Side-chain swaps in a nanobody against a TetR-like domain

The target was a TetR-like C-terminal domain-containing protein from Actinomycetes.

Target sequence: DIESPYDLVEAAIESAAVTTTTPRYRALVARVYGSAVSHPGLMAVYWNRYILPRRELAARLLARARECGTVAADTDCDVAIDMMVGAITYRVLQPDPPDIDEMRRYLRAVYRRVGLLA

Starting nanobody, numbered sequentially along the chain: QVQLVESGGGSVQAGGSLRLSCAASGVTGIIVKMGWFRQAPGKQREFVAAIGSIRGRIYYADSVKGRFTITRDNAKNTMYLQMDSLKPEDTAVYYCNALILSPSYRFERYWGQGTQVTVSS

Modelled complex:
Amino acid sequence: DIESPYDLVEAAIESAAVTTTTPRYRALVARVYGSAVSHPGLMAVYWNRYILPRRELAARLLARARECGTVAADTDCDVAIDMMVGAITYRVLQPDPPDIDEMRRYLRAVYRRVGLLA
Amino acid sequence: QVQLVESGGGSVQAGGSLRLSCAASGVTGIIVKMGWFRQAPGKQREFVAAIGSIRGRIYYADSVKGRFTITRDNAKNTMYLQMDSLKPEDTAVYYCNALILSPSYRFERYWGQGTQVTVSS
């Protein structure tokens, strides 16, 4: 009865945009990435709490898209996931971080590039 | 705690109309889509209609296309199913359904308790 993964992808984008455009999130990312070498334990906690669940969601979306034929069967899913997670991380650390509408537009463009949106 | 409350069911004669409502409350994640399923006695539950929450994509089962119209009121977090040109074969319990992306990044499906629609010939 659900024929396209696009509704799932749109919800994932909305969830990410809501979460990642908060000042609290930006401050956390800045602290963790800025001290990843000097305090690797902090990166490990951040990875398990924030990164891994997003990677798992992205993996499920890619799997669904492969089932539906909207993403090629030979897509390198690890790279695609890195692209999606990495884009969020990089974007929030730029000097002029996005508001929620800008992040929605940005993430749609990113997800289109990896094949999850048309 | 997510709750879906249906209303608008009842009895009508063939050719008549009914409007179902489903109000969602207690949602802490992102609603992916909301929709209607129905189950007649002795039959499996079947899809009727759905509407995507973000882009408004609308889906109908072939058996109801042209007769049923699904709409959404985002301000009230409520979905409606206008059922026109009703037939005895539309008789069923109608269940509201929501697919939600939880804060823990799980897709979770919720169901209402159902509302009876009876179409007499």

All structures and binding outcomes described here were computed, not measured.

The first mutant, Arg57 to Gly with Leu101 to Gly, likely disfavored complex formation strongly. The nanobody's Arg57, in CDR2, had formed a salt bridge with target Asp7, and Leu101, in CDR3, had rested against target Ala11, Ala12 and Leu57. Glycine offers neither charge nor nonpolar bulk, so either loss could explain why the mutant could not be placed reliably on the target.

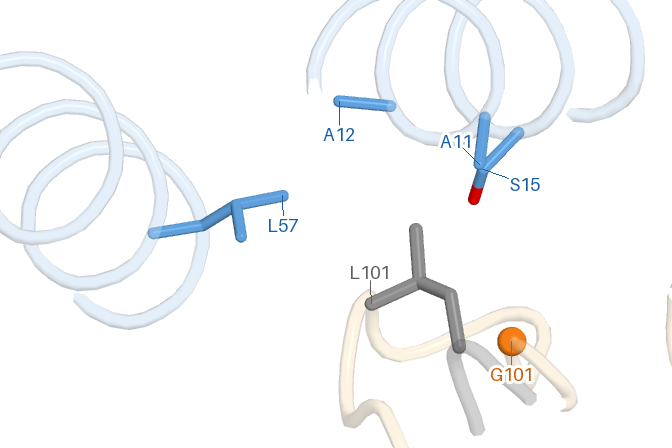
Leu101 to Gly, overlaid on the earlier pose near target Ala11, Ala12 and Leu57, with the old side chain gray, the new residue orange and target residues blue. Throughout, dashed lines are the polar contacts of just the one model drawn; the text goes by what most predictions agree on, which may be fewer bonds.

The predicted outcome of Gly52 to Ser with Arg55 to Gly was a large loss of binding. In CDR2, Gly52 had grazed target Asp7, while Arg55 had lain against target Glu10, near the like charge of target Arg108. No dependable binding mode emerged. Serine may have crowded a tight spot, or glycine may have given up useful contact.

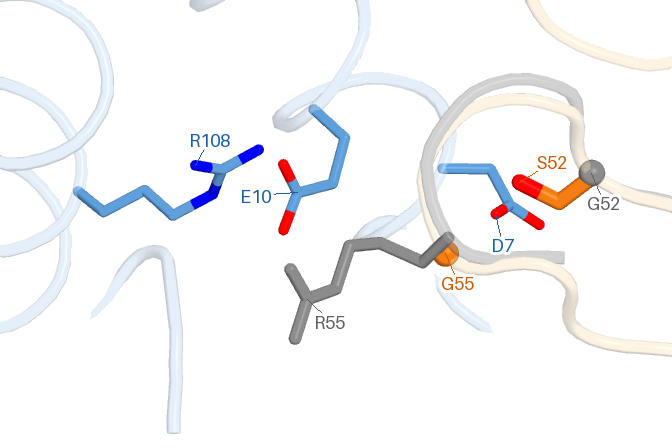
Gly52 to Ser and Arg55 to Gly, overlaid on the earlier pose near target Asp7, Glu10 and Arg108.

The mutant carrying Tyr105 to Leu and Phe107 to Tyr was predicted to bind far less tightly than the running best. Tyr105, in CDR3, had covered target Pro53, Arg54 and Leu57, with a hydrogen bond to Arg54 and a backbone hydrogen bond to Arg60. Phe107 had sat among target Leu8, Leu57 and Leu61. The new arrangement was uncertain, perhaps because leucine lacks tyrosine's broad ring and hydroxyl.

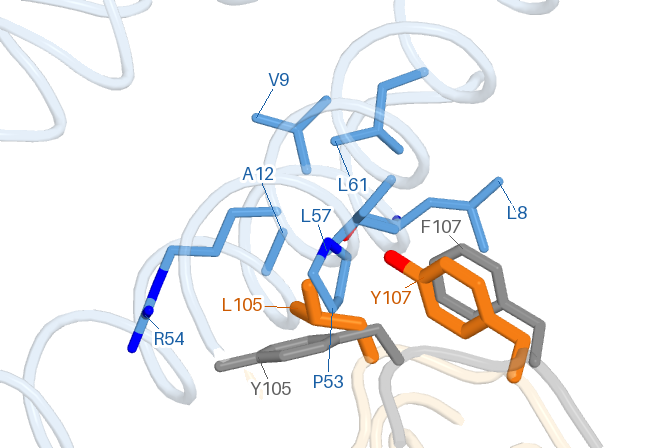
Tyr105 to Leu and Phe107 to Tyr, overlaid on the earlier pose near target Leu8, Pro53, Arg54 and Leu57.

With Ile30 to Met and Tyr105 to Gln, the nanobody was predicted to bind worse. Met30, in CDR1, kept isoleucine's contacts with target Ala11, Glu14 and Ser15. Gln105 retained target Pro53, Leu57 and Arg60 and formed a hydrogen bond to Ser15, but let go of Arg54. That pointed to the missing tyrosine, although the swaps were not separated.

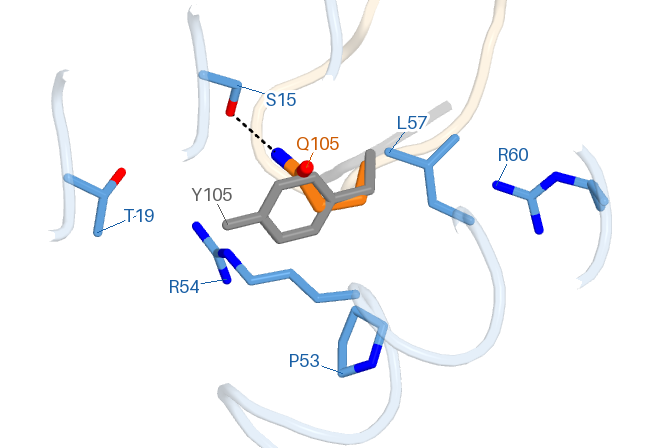
Tyr105 to Gln beside target Ser15, Pro53, Arg54, Leu57 and Arg60.

Ile30 to Val with Val32 to Ala likely favored complex formation strongly. Val30 still met target Ala11, Glu14 and Ser15, whereas Ala32 only brushed Asp7 and Ala11, without valine's contact with Leu8. In CDR3, Leu99 gained target Leu8, and Phe107 gained target Ala11 while leaving Leu61. Smaller CDR1 side chains may have let CDR3 settle against the helix. This mutant became the running best.

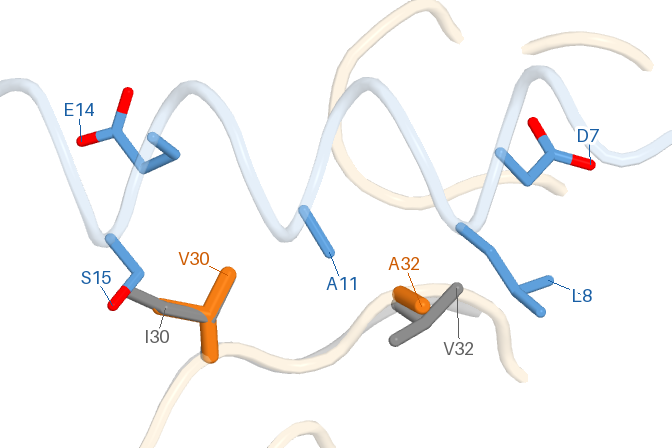
Ile30 to Val and Val32 to Ala beside target Asp7, Leu8, Ala11, Glu14 and Ser15.

The computed outcome of Arg55 to Thr with Ser104 to Gly was a large loss of binding. Arg55 had contacted target Glu10, while Ser104, in CDR3, had no stable partner. The mutant had no reliable placement. Glycine may have loosened the loop, but the contacts did not show which swap mattered.

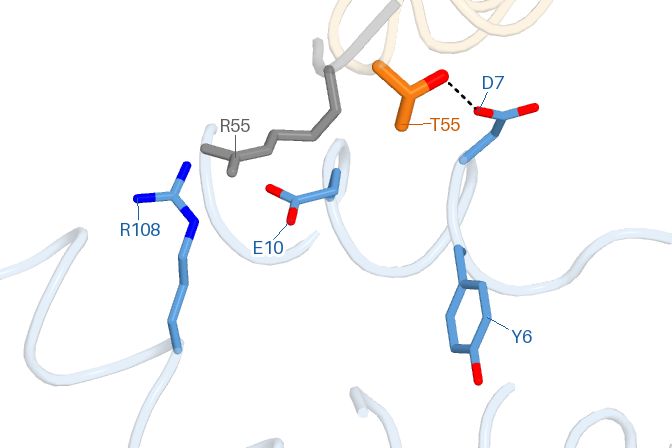
Arg55 to Thr near target Tyr6, Asp7, Glu10 and Arg108.

The mutant with Lys33 to Arg and Phe107 to Leu was predicted to bind about as tightly as the running best. Lys33, in CDR1, had touched target Glu3. Arg33 instead formed a salt bridge with target Asp7 and a hydrogen bond to the backbone of Ile2. Leu107 kept target Leu8 and Leu57 but lost Ala11. Elsewhere, the nanobody's Ala32 and Tyr59 gained contacts, while Tyr105 lost its hydrogen bond to target Arg54. These changes may have cancelled, and neither swap was kept.

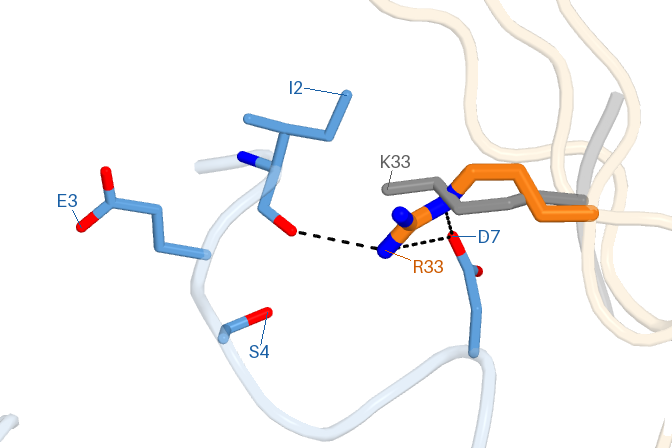
Lys33 to Arg beside target Ile2, Glu3 and Asp7.

With Phe107 to Asp and Arg109 to Gln, the nanobody was expected to bind much worse. Phe107 had covered target Leu8, Ala11 and Leu57, and Arg109, also in CDR3, had formed a salt bridge with target Asp1. No convincing complex was modelled. Burying a carboxylate against leucines is costly, which made Asp107 a plausible cause.

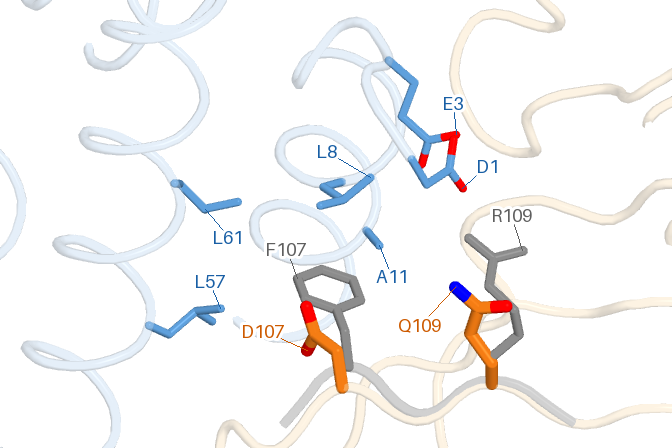
Phe107 to Asp and Arg109 to Gln, overlaid on the earlier pose near target Asp1, Leu8, Ala11 and Leu57.

Tyr105 to Leu with Phe107 to Met likely disfavored complex formation strongly. Both aromatic rings that had met target Leu57 were removed, along with the hydroxyl available to target Arg54, and the binding mode became uncertain. Leucine at 105 had now accompanied a large loss twice, suggesting that nonpolar character alone was insufficient there.

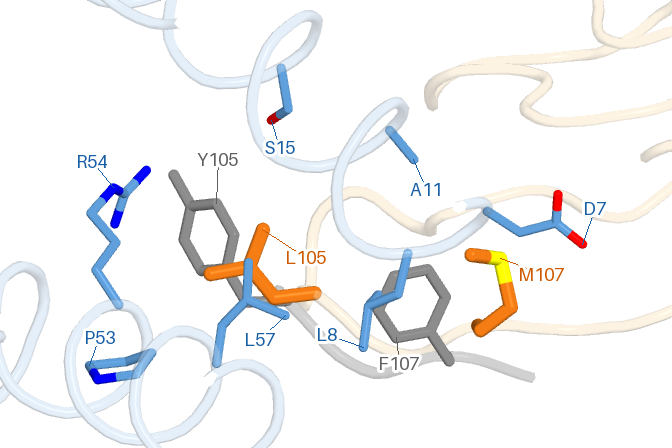
Tyr105 to Leu and Phe107 to Met near target Leu8, Ala11, Pro53, Arg54 and Leu57.

The predicted outcome of Lys33 to Tyr with Arg109 to Asp was a gain in binding. Tyr33 leaned on target Ile2 in place of lysine's contact with Glu3, pairing a ring with a nonpolar side chain. Asp109 gave up the salt bridge to target Asp1 and found no lasting partner, so that bridge appeared dispensable. The pair entered the running best.

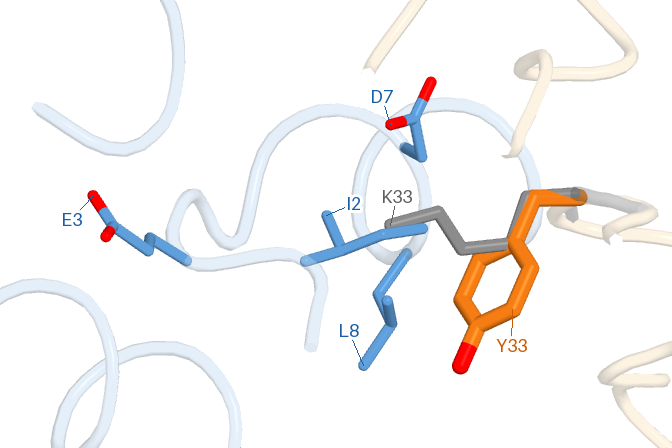
Lys33 to Tyr beside target Ile2, Glu3 and Asp7.

The mutant with Tyr33 to Lys and Ser104 to Gly was predicted to bind about as tightly as the running best. Lys33 formed a hydrogen bond to the backbone of target Ile2, and framework Phe47 gained contact with that residue. Gly104 skimmed target Pro53, as serine had. The result suggested that Tyr33 alone did not explain the preceding gain, and that Gly104 could be tolerated. Neither swap was carried forward.

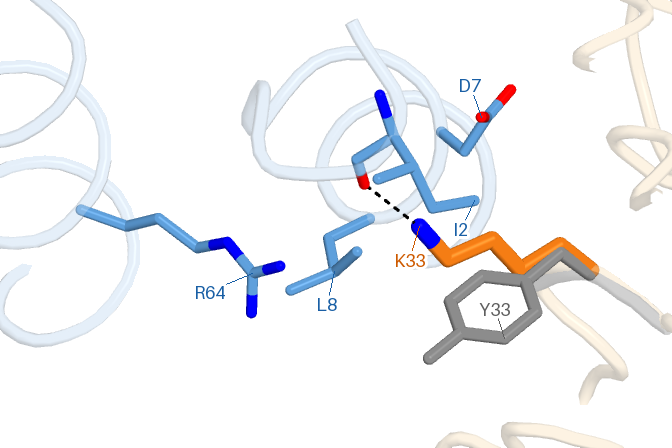
Tyr33 to Lys near target Ile2, Asp7 and Leu8.

With Arg55 to Tyr and Tyr59 to Ala, the nanobody was predicted to bind much worse. Arg55 had adjoined target Glu10, and Tyr59, in CDR2, had touched target Ile2 and formed a hydrogen bond to Asp7. The mutant lacked a trustworthy pose. Alanine could not supply that bond, and a rigid ring at 55 may also have fitted poorly.

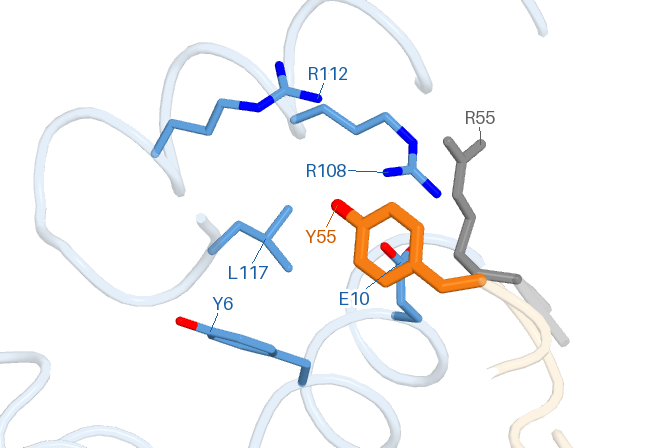
Arg55 to Tyr, overlaid on the earlier pose near target Tyr6, Glu10 and Arg108.

Val30 to Leu with Arg55 to Gly likely disfavored complex formation strongly. Val30 had fitted against target Ala11, Glu14 and Ser15, and Arg55 against Glu10. The mutant could not be positioned with confidence. Leucine may have suited the helix surface less well, but glycine at 55 was common to this loss and an earlier one.

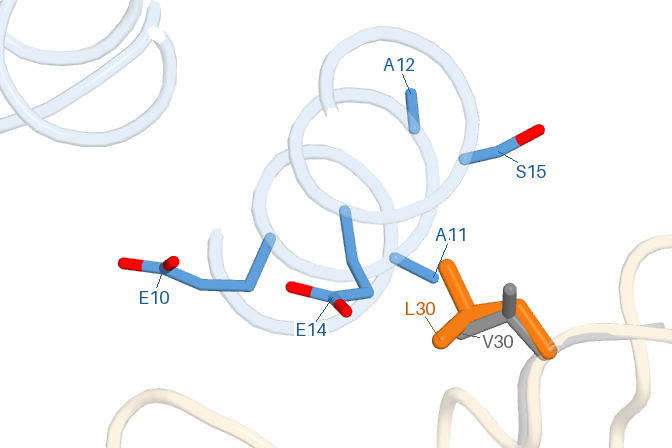
Val30 to Leu, overlaid on the earlier pose near target Ala11, Glu14 and Ser15.

The computed outcome of Ser53 to Arg with Arg55 to Thr was a gain in binding. In CDR2, neither serine nor arginine at 53 held a steady contact. Thr55 kept target Glu10, added a hydrogen bond to Asp7 and removed the positive charge near Arg108. That chemistry looked favorable, yet Thr55 had earlier accompanied a large loss, so any benefit apparently depended on the rest of the sequence. Both swaps joined the running best.

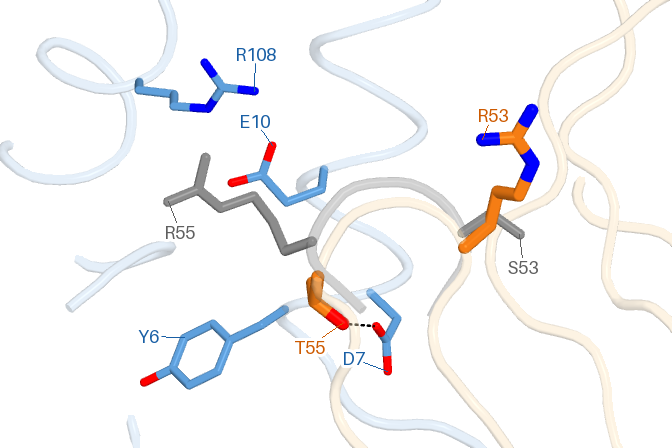
Ser53 to Arg and Arg55 to Thr near target Asp7, Glu10 and Arg108.

The mutant with Tyr33 to His and Arg57 to His was predicted to bind far less tightly than the running best. Tyr33 had contacted target Ile2, and Arg57 now lay against target Tyr6. No reliable complex emerged. Because position 33 had accepted varied side chains, the lost reach or charge of Arg57 was the likelier cause.

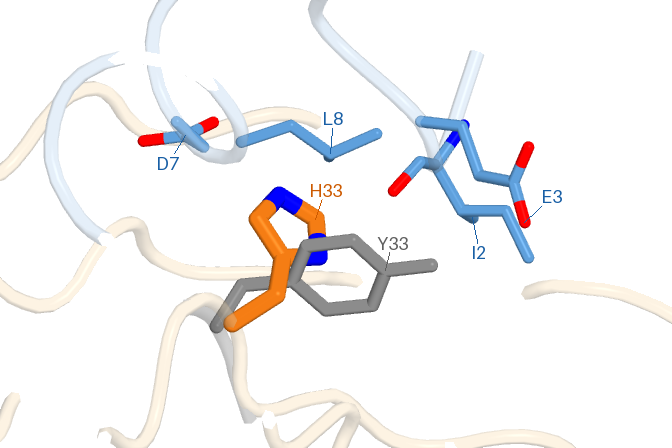
Tyr33 to His, overlaid on the earlier pose near target Ile2, Glu3 and Asp7.

With Tyr33 to Leu and Phe107 to Tyr, the nanobody was predicted to bind about the same. Leu33 traded target Ile2 for Glu3 and Asp7. Tyr107 kept target Leu8 and Leu57, exchanged Ala11 for Leu61 and formed a hydrogen bond to the backbone of Leu8. The nanobody's Tyr59 gained packing with target Asp7, while Leu99 lost target Leu8. The tolerance of Tyr107 further implicated Leu105 in the earlier loss involving both. Neither swap was kept.

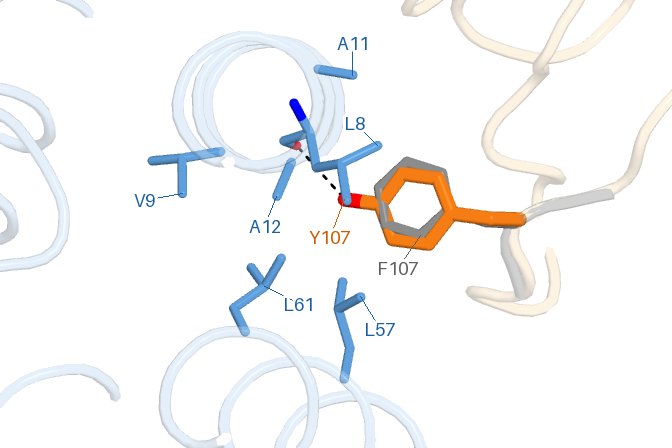
Phe107 to Tyr beside target Leu8, Ala11, Leu57 and Leu61.

The best design overall carried Ile30 to Val, Val32 to Ala, Lys33 to Tyr, Ser53 to Arg, Arg55 to Thr and Arg109 to Asp. It was predicted to bind far better than the starting nanobody, with a confidently modelled interface.

Final sequence: QVQLVESGGGSVQAGGSLRLSCAASGVTGVIAYMGWFRQAPGKQREFVAAIGRITGRIYYADSVKGRFTITRDNAKNTMYLQMDSLKPEDTAVYYCNALILSPSYRFEDYWGQGTQVTVSS

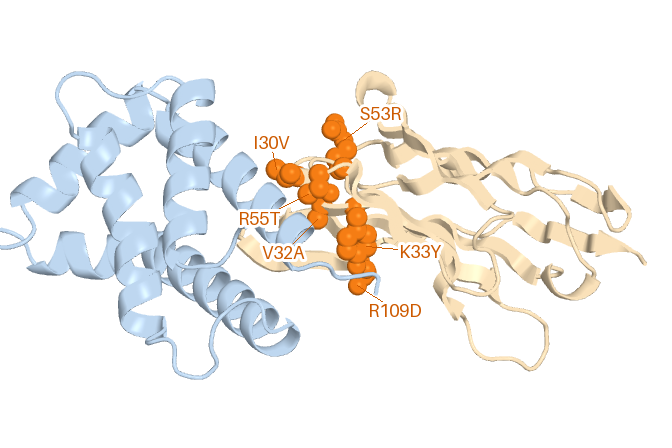
The final complex, with the target pale blue, the nanobody pale orange and side chains that differ from the start shown as orange spheres.

The predictions favored nonpolar coverage of target Leu8, Ala11, Ala12 and Leu57 by the nanobody's Leu99, Leu101 and Phe107, with leucine or tyrosine also tolerated at 107. They favored Tyr105 against target Pro53 and Arg54, and the compact Val30 and Ala32 pair along the helix bearing Ala11. In CDR2, the preferred arrangement had Thr55, accompanied by Arg53, and Tyr59 forming hydrogen bonds to target Asp7, with Ile54 against target Glu10 and Glu14 and Arg57 against target Tyr6. Position 33 was comparatively permissive, and a salt bridge from 109 appeared unnecessary. Although every swap was tested in a pair, the predictions argued against glycine at 55 or 101, aspartate at 107, and replacing Arg57, Tyr59 or Tyr105.